Nanobody mutations against a cyanobacterial DUF4327 protein

A tryptophan stood out at the binding site of this target, a DUF4327 domain-containing protein from Cyanophyceae. It lay in a loop near the end of the chain, just ahead of a run of acidic residues. Every structure and every statement about binding here came from computational prediction, not from measurement.

Target sequence: MAQPVIHPMVKFQHQIRSLVESKIVRPTDSIWKIALVFGNEWSYWKQELTDFGFSMQDPVSELLSVEAWDEE

Starting nanobody: QVQLQESGGGLVQAGDSLRLSCAASGRSISKYIMGWFRQAPGKEREFVAASSYLTYYADSVKGRFTISRNNAKNTVYLQMNSLKPEDTAVYYCVARRYGITSLIRGDGSSNYWGQGTQVTVSS

This is the structural model for those sequences.
């Protein structure tokens, strides 16, 4: 069975889903609330989200609902 | 890459209902945030409703309008009940891949817009 190519954003989503499952953040929280959890890596993920078109005010649930990450 | 075509507009009386349709082509709407905006003469275009993970509504239409979609037909709908004269506007369908806040603001360069359909509500 061929293994799928996994977009880096999928790994990012899994990390955030773990934060929600652990009740560190709520699905209704704004994305920027997770910045402290990612520390040195936050500037990278913030830029990726912005490049896709997310706002830091978007709810975490909107990020977690993305099923496919396409460049175009 | 996404082409949008609205239909279902017309002239109705206050209190009537009307259902707008937006047929999409080029891409499946299942991957998109879909929404509706409207623009009355002499006013700025304003957000009406959006369908994403959740549904979002402008305060002025909550409880009266319902956004829905049929992914198999690649179509999004706006059911408008209890129409008022102030609902008179050109209604535009909009599609955006990511970012619900940017869609609601309506000023992002990544939005795809339809041509609009006129809704006129007489008193």
């Amino acid at each position: 069975m061929a293994q799928p190519v996994i977009h880096p954003m999928v790994k990012f989503q899994h990390q955030i889903r773990s934060l929600v499952e652990s009740k560190i953040v709520r699905p209704t929280d704004s994305i920027w609330k997770i910045a402290l959890v990612f520390g040195n890596e936050w500037s990278y993920w913030k830029q990726e989200l912005t490049d896709f078109g997310f706002s830091m005010q978007d709810p975490v649930s909107e990020l977690l609902s993305v099923e496919a990450w396409d460049e175009e | 890459q996404v082409q949008l075509q609205e239909s279902g507009g017309g002239l109705v009386q206050a209190g009537d209902s009307l259902r707008l349709s937006c047929a999409a082509s080029g891409r499946s709407i299942s991957k998109y945030i879909m929404g509706w905006f409207r623009q009355a003469p002499g006013k700025e275009r304003e957000f009406v409703a959006a369908s994403s993970y959740l549904t979002y509504y402008a305060d002025s239409v909550k409880g009266r309008f319902t956004i829905s979609r049929n992914n198999a037909k690649n179509t999004v709908y706006l059911q408008m009940n209890s129409l008022k004269p102030e609902d008179t506007a050109v209604y535009y369908c909009v599609a955006r891949r990511y970012g619900i806040t940017s869609l609601i603001r309506g000023d992002g360069s990544s939005n795809y817009w339809g041509q609009g359909t006129q809704v006129t509500v007489s008193s």

Residues are numbered sequentially along each chain, without an antibody numbering scheme. In the starting model, the binder's CDR3 loop placed Y98 against target F52, F54, V66 and W69, and T101 against target D58. CDR2 met the helix bearing target E62, while K31 in CDR1 paired with target D70. Each mutant was made from, and compared with, the best design so far, called the parent sequence.

1. G99I, in CDR3, was predicted to diminish binding sharply. The glycine had only grazed target G53, F54 and D58, and with isoleucine no reliable pose emerged. Glycine needs little room and allows unusual backbone angles, and either property may have mattered here. The starting design remained the parent sequence.

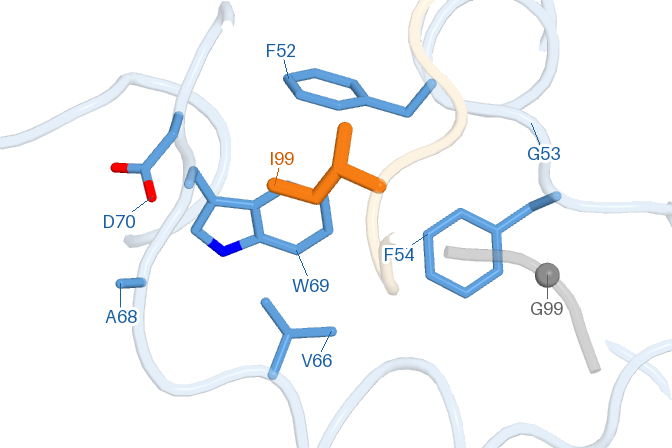
G99I overlaid on the parent's pose near target G53, F54 and W69, with the old side chain gray, the new one orange and target residues blue. In every panel, a dashed line is a polar contact in that particular model; the discussion ignores those that don't recur across predictions.

2. K31R, in CDR1, left predicted binding essentially unchanged. The lysine's salt bridge to target D70 gave way to arginine packing against target A68, and binder S102 gained a hydrogen bond to the backbone of target G53. The salt bridge thus seemed replaceable, but the mutation was not kept.

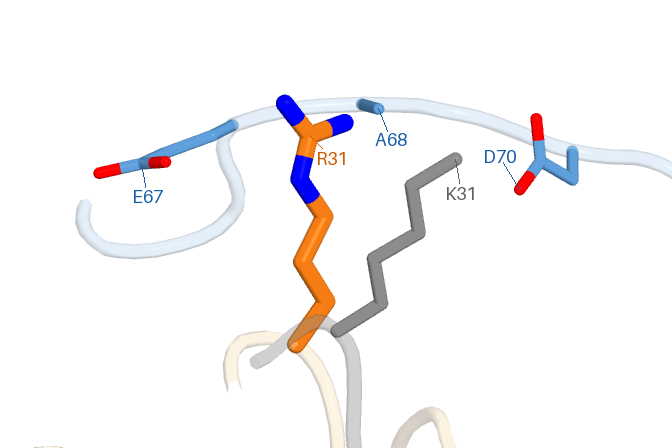
K31R with target E67, A68 and D70.

3. With Y56R, in CDR2, predicted binding diminished. The tyrosine had packed against target E62 and hydrogen-bonded to it. Arginine might seem a natural partner for glutamate, yet it formed no lasting contact, and binder I100 lost its packing on target D58. A rigid ring presenting a hydroxyl apparently suited this spot better, so tyrosine stayed.

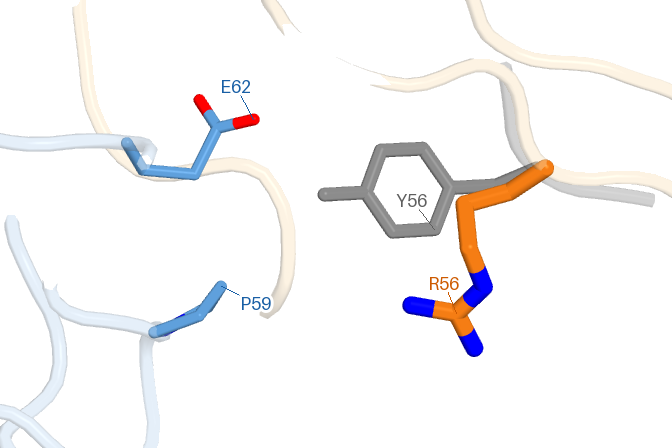
Y56R with target P59 and E62.

4. T101K, in CDR3, was predicted to diminish binding. Threonine had packed on target S55 and hydrogen-bonded to target D58 through both backbone and side chain. Lysine kept the backbone bond and lay against target Q57 and D58 without forming a salt bridge, while binder I100 slipped off D58. The long side chain probably fitted less well, and it was dropped.

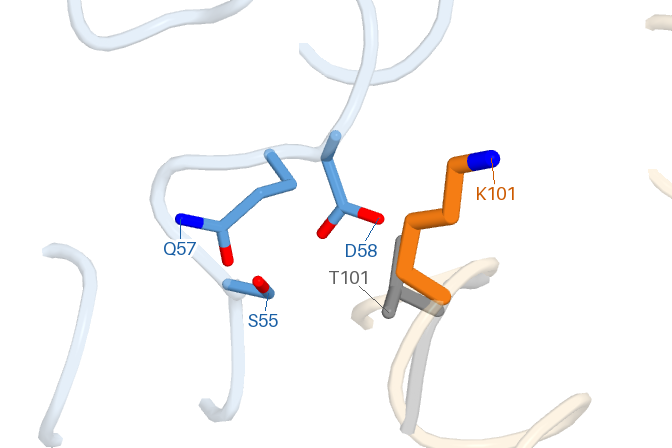
T101K with target S55, Q57 and D58.

5. Leucine at the same position, T101L, also diminished predicted binding and was set aside. It packed on target S55, Q57 and D58 and kept the backbone bond, but had no hydroxyl to offer D58. Binder S102 gained a bond to the target G53 backbone, while binder K31 lost target D70 and binder I100 again left target D58. Broader packing did not appear to replace threonine's particular fit.

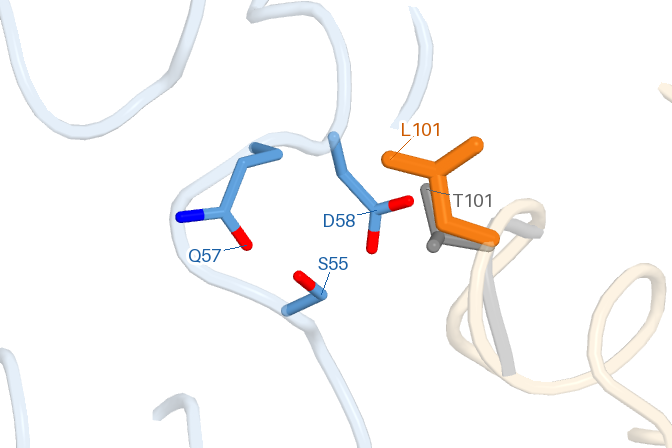
T101L with target S55, Q57 and D58.

6. Y98M, in CDR3, was predicted to boost binding. Methionine kept the packing on target F52, F54, V66 and W69 but gave up tyrosine's hydrogen bonds to the backbone of target A68 and D70. Binder S102 gained a bond to target S55, and binder R97 lost its salt bridge to target D70. A flexible, nonpolar side chain may have settled into this hydrophobic cluster more comfortably than a rigid ring. This mutant became the parent sequence.

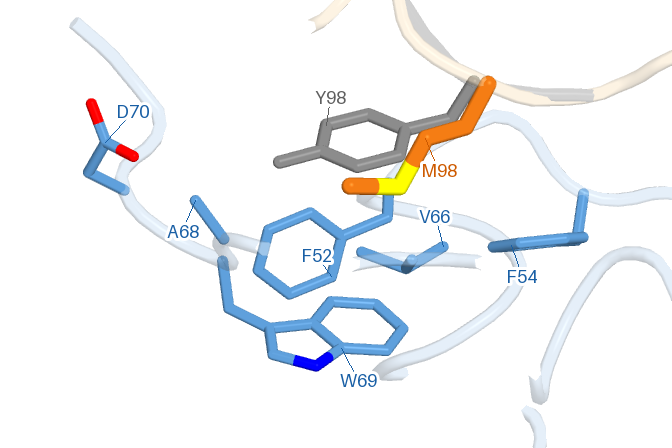
Y98M with target F52, F54, V66 and W69.

7. M98R greatly diminished predicted binding. Arginine still touched target F52 and F54 but lost V66 and W69. Binder R96 and S102 lost their bonds to target G53 and S55, respectively, although binder R97 found a salt bridge to target E72. Placing a charge among nonpolar residues was probably costly, and methionine was retained.

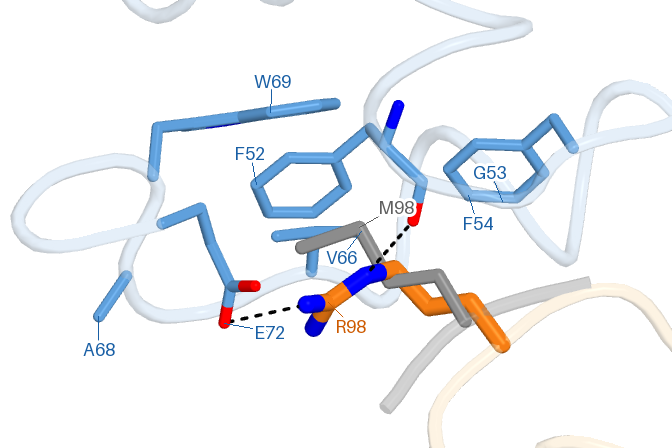
M98R with target F52, F54, V66, W69 and E72.

8. G99I, now tried alongside M98, was again predicted to diminish binding severely. The glycine's light contact with target G53, F54 and D58 was replaced by no dependable pose at all. Changing the neighbouring residue had evidently not made isoleucine acceptable, and glycine stayed.

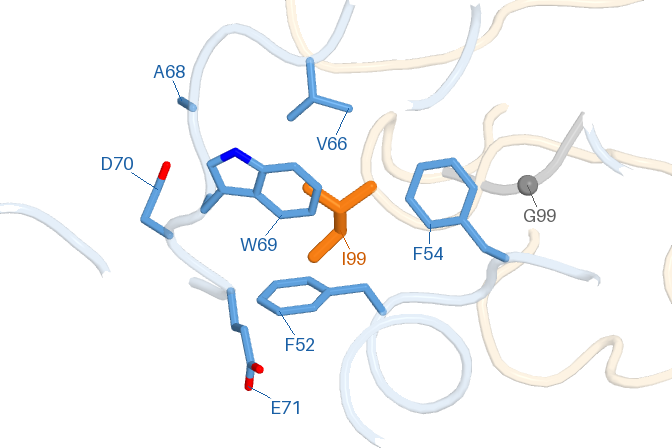
G99I overlaid on the parent's pose near target F52, F54, V66 and W69.

9. For G99K, predicted binding was likewise much diminished. Target D58 lay close enough to suggest a charge pair, but the mutant could not be placed with confidence and was discarded. Since lysine and isoleucine differ so much in chemistry, the likely shared problem was crowding or lost backbone freedom.

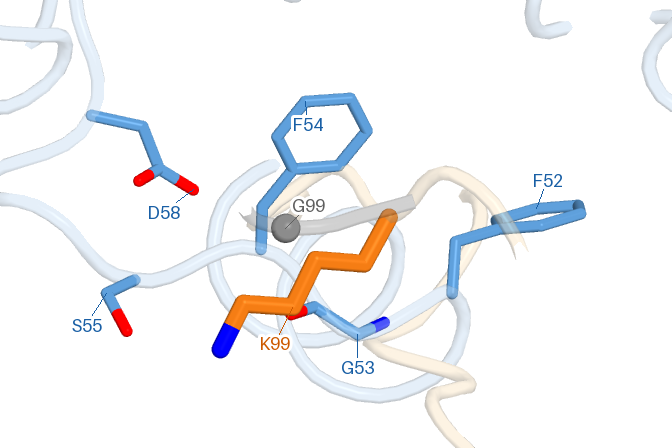
G99K overlaid on the parent's pose near target G53, F54, S55 and D58.

10. S102R, in CDR3, was predicted to diminish binding heavily. The serine had hydrogen-bonded to target S55, whereas the arginine mutant had no convincing pose. A long, charged side chain may not have fitted where the binder and target loops met. The parent sequence kept its serine.

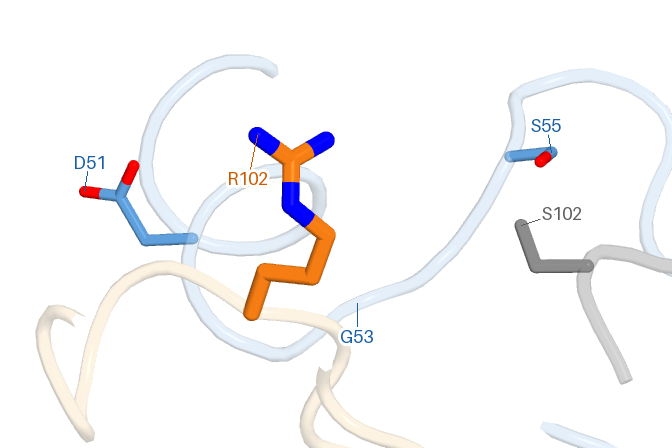
S102R overlaid on the parent's pose near target D51, G53 and S55.

11. R97Y, in CDR3, brought a predicted boost in binding. Arginine had hydrogen-bonded to the backbone of target A68. Tyrosine bonded to the backbone of target D70 instead and packed on E71 and E72. Binder Y32 and Y112 also formed hydrogen bonds to target E72, with Y32 packing against it, while binder S102 let go of target S55. The ring seemed to give the acidic tail a surface to rest on, within reach of nearby hydroxyls. The new parent sequence carried both Y98M and R97Y.

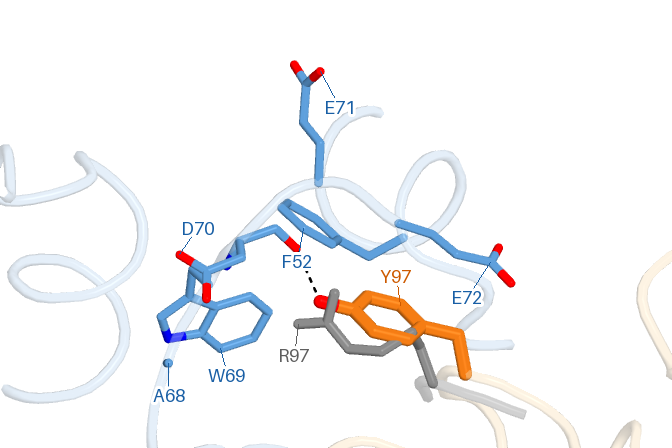
R97Y with target A68, D70, E71 and E72.

12. R105H, in CDR3, was predicted to diminish binding markedly and was not adopted. Arginine had merely brushed target Q57, and histidine made no persistent contact. Binder T101 picked up packing on target S55, while binder R96 lost its bond to the target G53 backbone. The direct contacts did not explain so large an effect, though R105 may have supported the loop's shape or supplied useful charge.

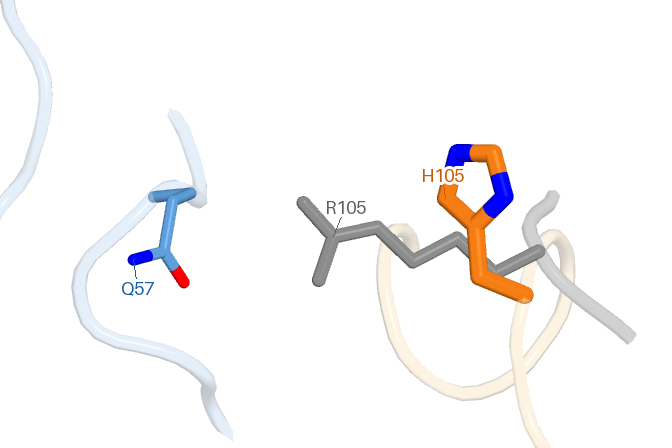
R105H with target Q57.

13. Y53I, in CDR2, made no appreciable difference to predicted binding. Isoleucine kept the packing on target S61 and S65 and added E62. Binder K31 switched its salt bridge from target D70 to E67, and binder L54 reached target P59. Against these gains, binder Y32 lost its packing on target E72 and binder R96 its bond to target G53. An aromatic ring seemed optional here, but the parent sequence was left as it was.

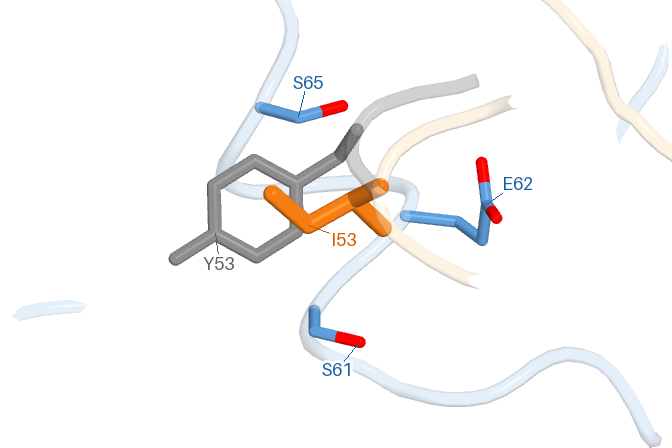
Y53I with target S61, E62 and S65.

14. Predicted binding was strongly diminished by S52D, in CDR2. The serine had hydrogen-bonded to target E62, and with aspartate no trustworthy pose was found. Putting one carboxylate beside another probably turned an attraction into a repulsion. Serine was kept.

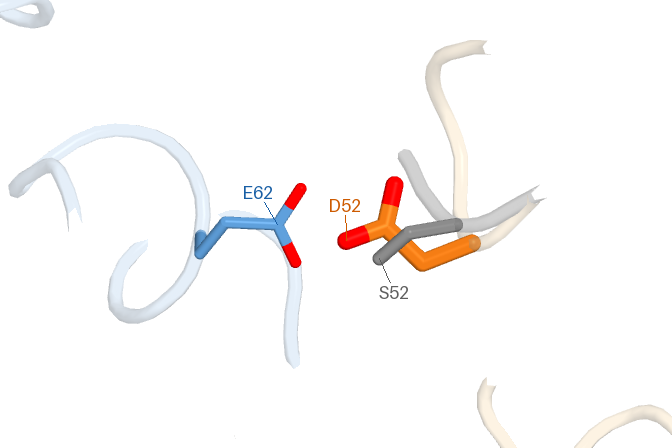
S52D overlaid on the parent's pose near target E62.

15. Y56M was predicted to diminish binding substantially. Methionine could not supply the tyrosine's hydrogen bond to target E62, and the complex could not be modelled reliably. Together with Y56R, this suggested that neither positive charge nor nonpolar bulk could stand in for a ring-mounted hydroxyl. The mutation was dropped.

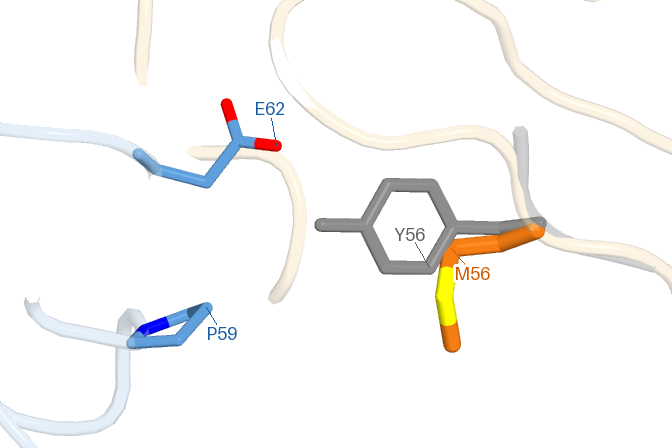
Y56M overlaid on the parent's pose near target P59 and E62.

16. R96V, in CDR3, diminished predicted binding by a wide margin. Arginine had hydrogen-bonded to the backbone of target G53, and the valine mutant had no credible pose. That bond had also vanished in Y53I at little cost, so arginine's charge or its role in shaping the loop may have mattered more. R96 stayed.

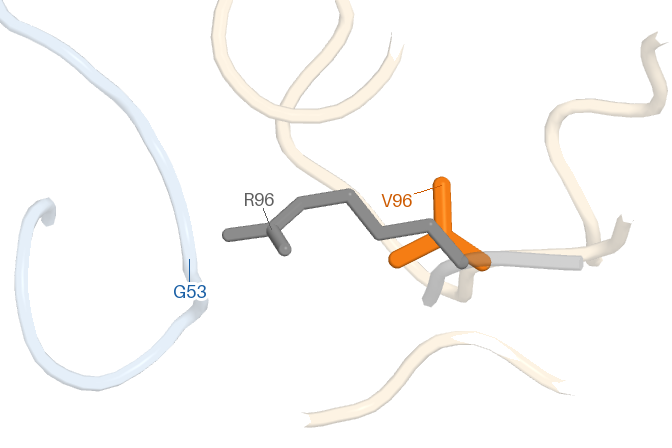
R96V with target G53.

17. T101S was predicted to diminish binding sharply and was rejected. Serine preserved the backbone and side-chain hydrogen bonds to target D58, so the contacts offered no explanation. Threonine's extra methyl group may have steadied the loop. Taken with the lysine and leucine mutants, this pointed to a need for its whole shape as well as its hydroxyl.

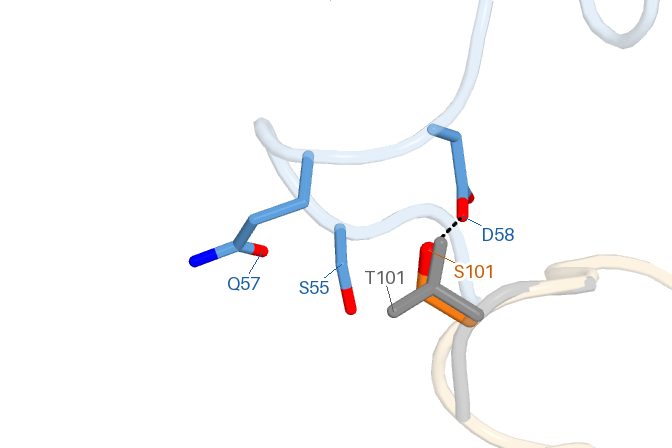
T101S with target S55, Q57 and D58.

18. With Y97K, predicted binding was greatly diminished. Lysine only skimmed target D70, losing tyrosine's backbone bond there and its packing on target E71 and E72. Binder Y32 also lost target E72, and binder K31 lost its salt bridge to target D70. As with the original arginine, positive charge appeared to serve this acidic tail less well than an aromatic ring, so Y97 remained.

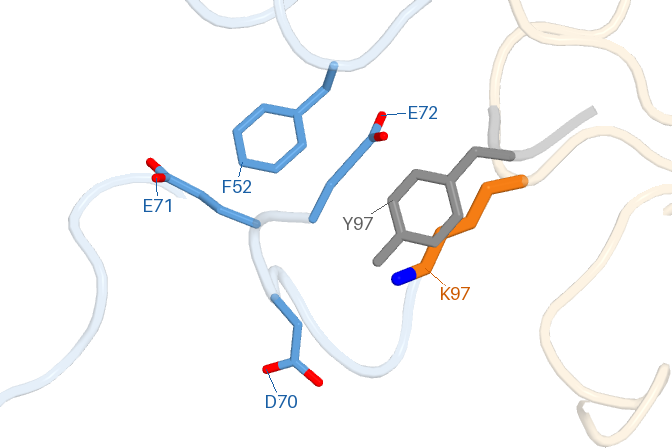
Y97K with target D70, E71 and E72.

19. M98N was predicted to diminish binding severely. Asparagine hydrogen-bonded to the backbone of target F52 and packed on F54, but no longer reached V66 or W69. Binder Y97 gained a bond to the target A68 backbone, while binder Y32 and Y112 both lost target E72. A short, polar side chain probably left the hydrophobic cluster underfilled, and methionine was retained.

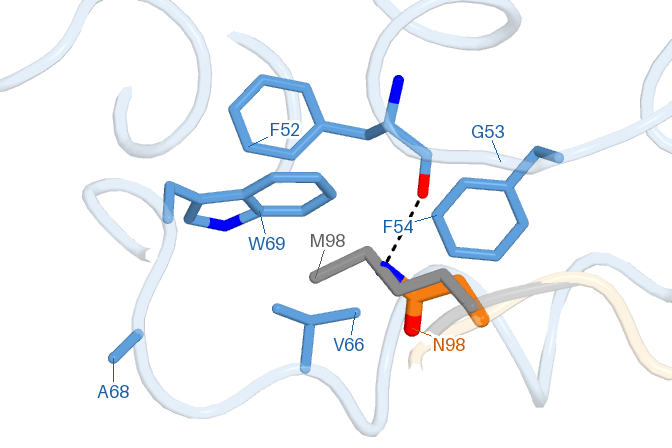
M98N with target F52, F54, V66 and W69.

The best design overall carried R97Y and Y98M. It was predicted to bind far better than the starting nanobody, although confidence in its modelled interface was only moderate.

Final sequence: QVQLQESGGGLVQAGDSLRLSCAASGRSISKYIMGWFRQAPGKEREFVAASSYLTYYADSVKGRFTISRNNAKNTVYLQMNSLKPEDTAVYYCVARYMGITSLIRGDGSSNYWGQGTQVTVSS

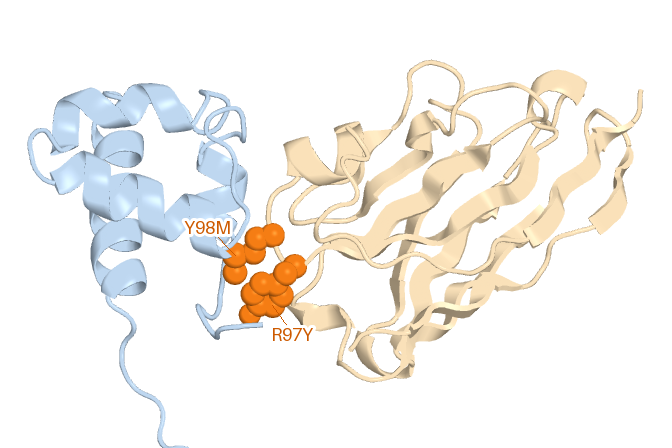
The whole final complex, with the target pale blue, the binder pale orange and the side chains that differ from the start as orange spheres.

The predictions favored an interface carried mainly by CDR3. Binder position 98 needed a nonpolar side chain long enough to span target F52, F54, V66 and W69, and methionine served best among those tried. Position 97 favored tyrosine along the target's D70 to E72 tail, supported by binder Y32 and Y112. Target D58 was best met by binder T101, and target E62 by the hydroxyls of binder S52 and Y56. Binder G99, R96, S102 and R105 were best left alone despite their sparse contacts, whereas positions 31 and 53 tolerated the changes tried.

The predictions argued against bulk at binder positions 99 and 102, a charged or short polar residue at 98, and a negative charge facing target E62. Although the site was acidic, no newly introduced lysine or arginine boosted predicted binding. The models favored well-fitted nonpolar packing at the hydrophobic cluster, with precisely placed hydroxyls for the surrounding carboxylates.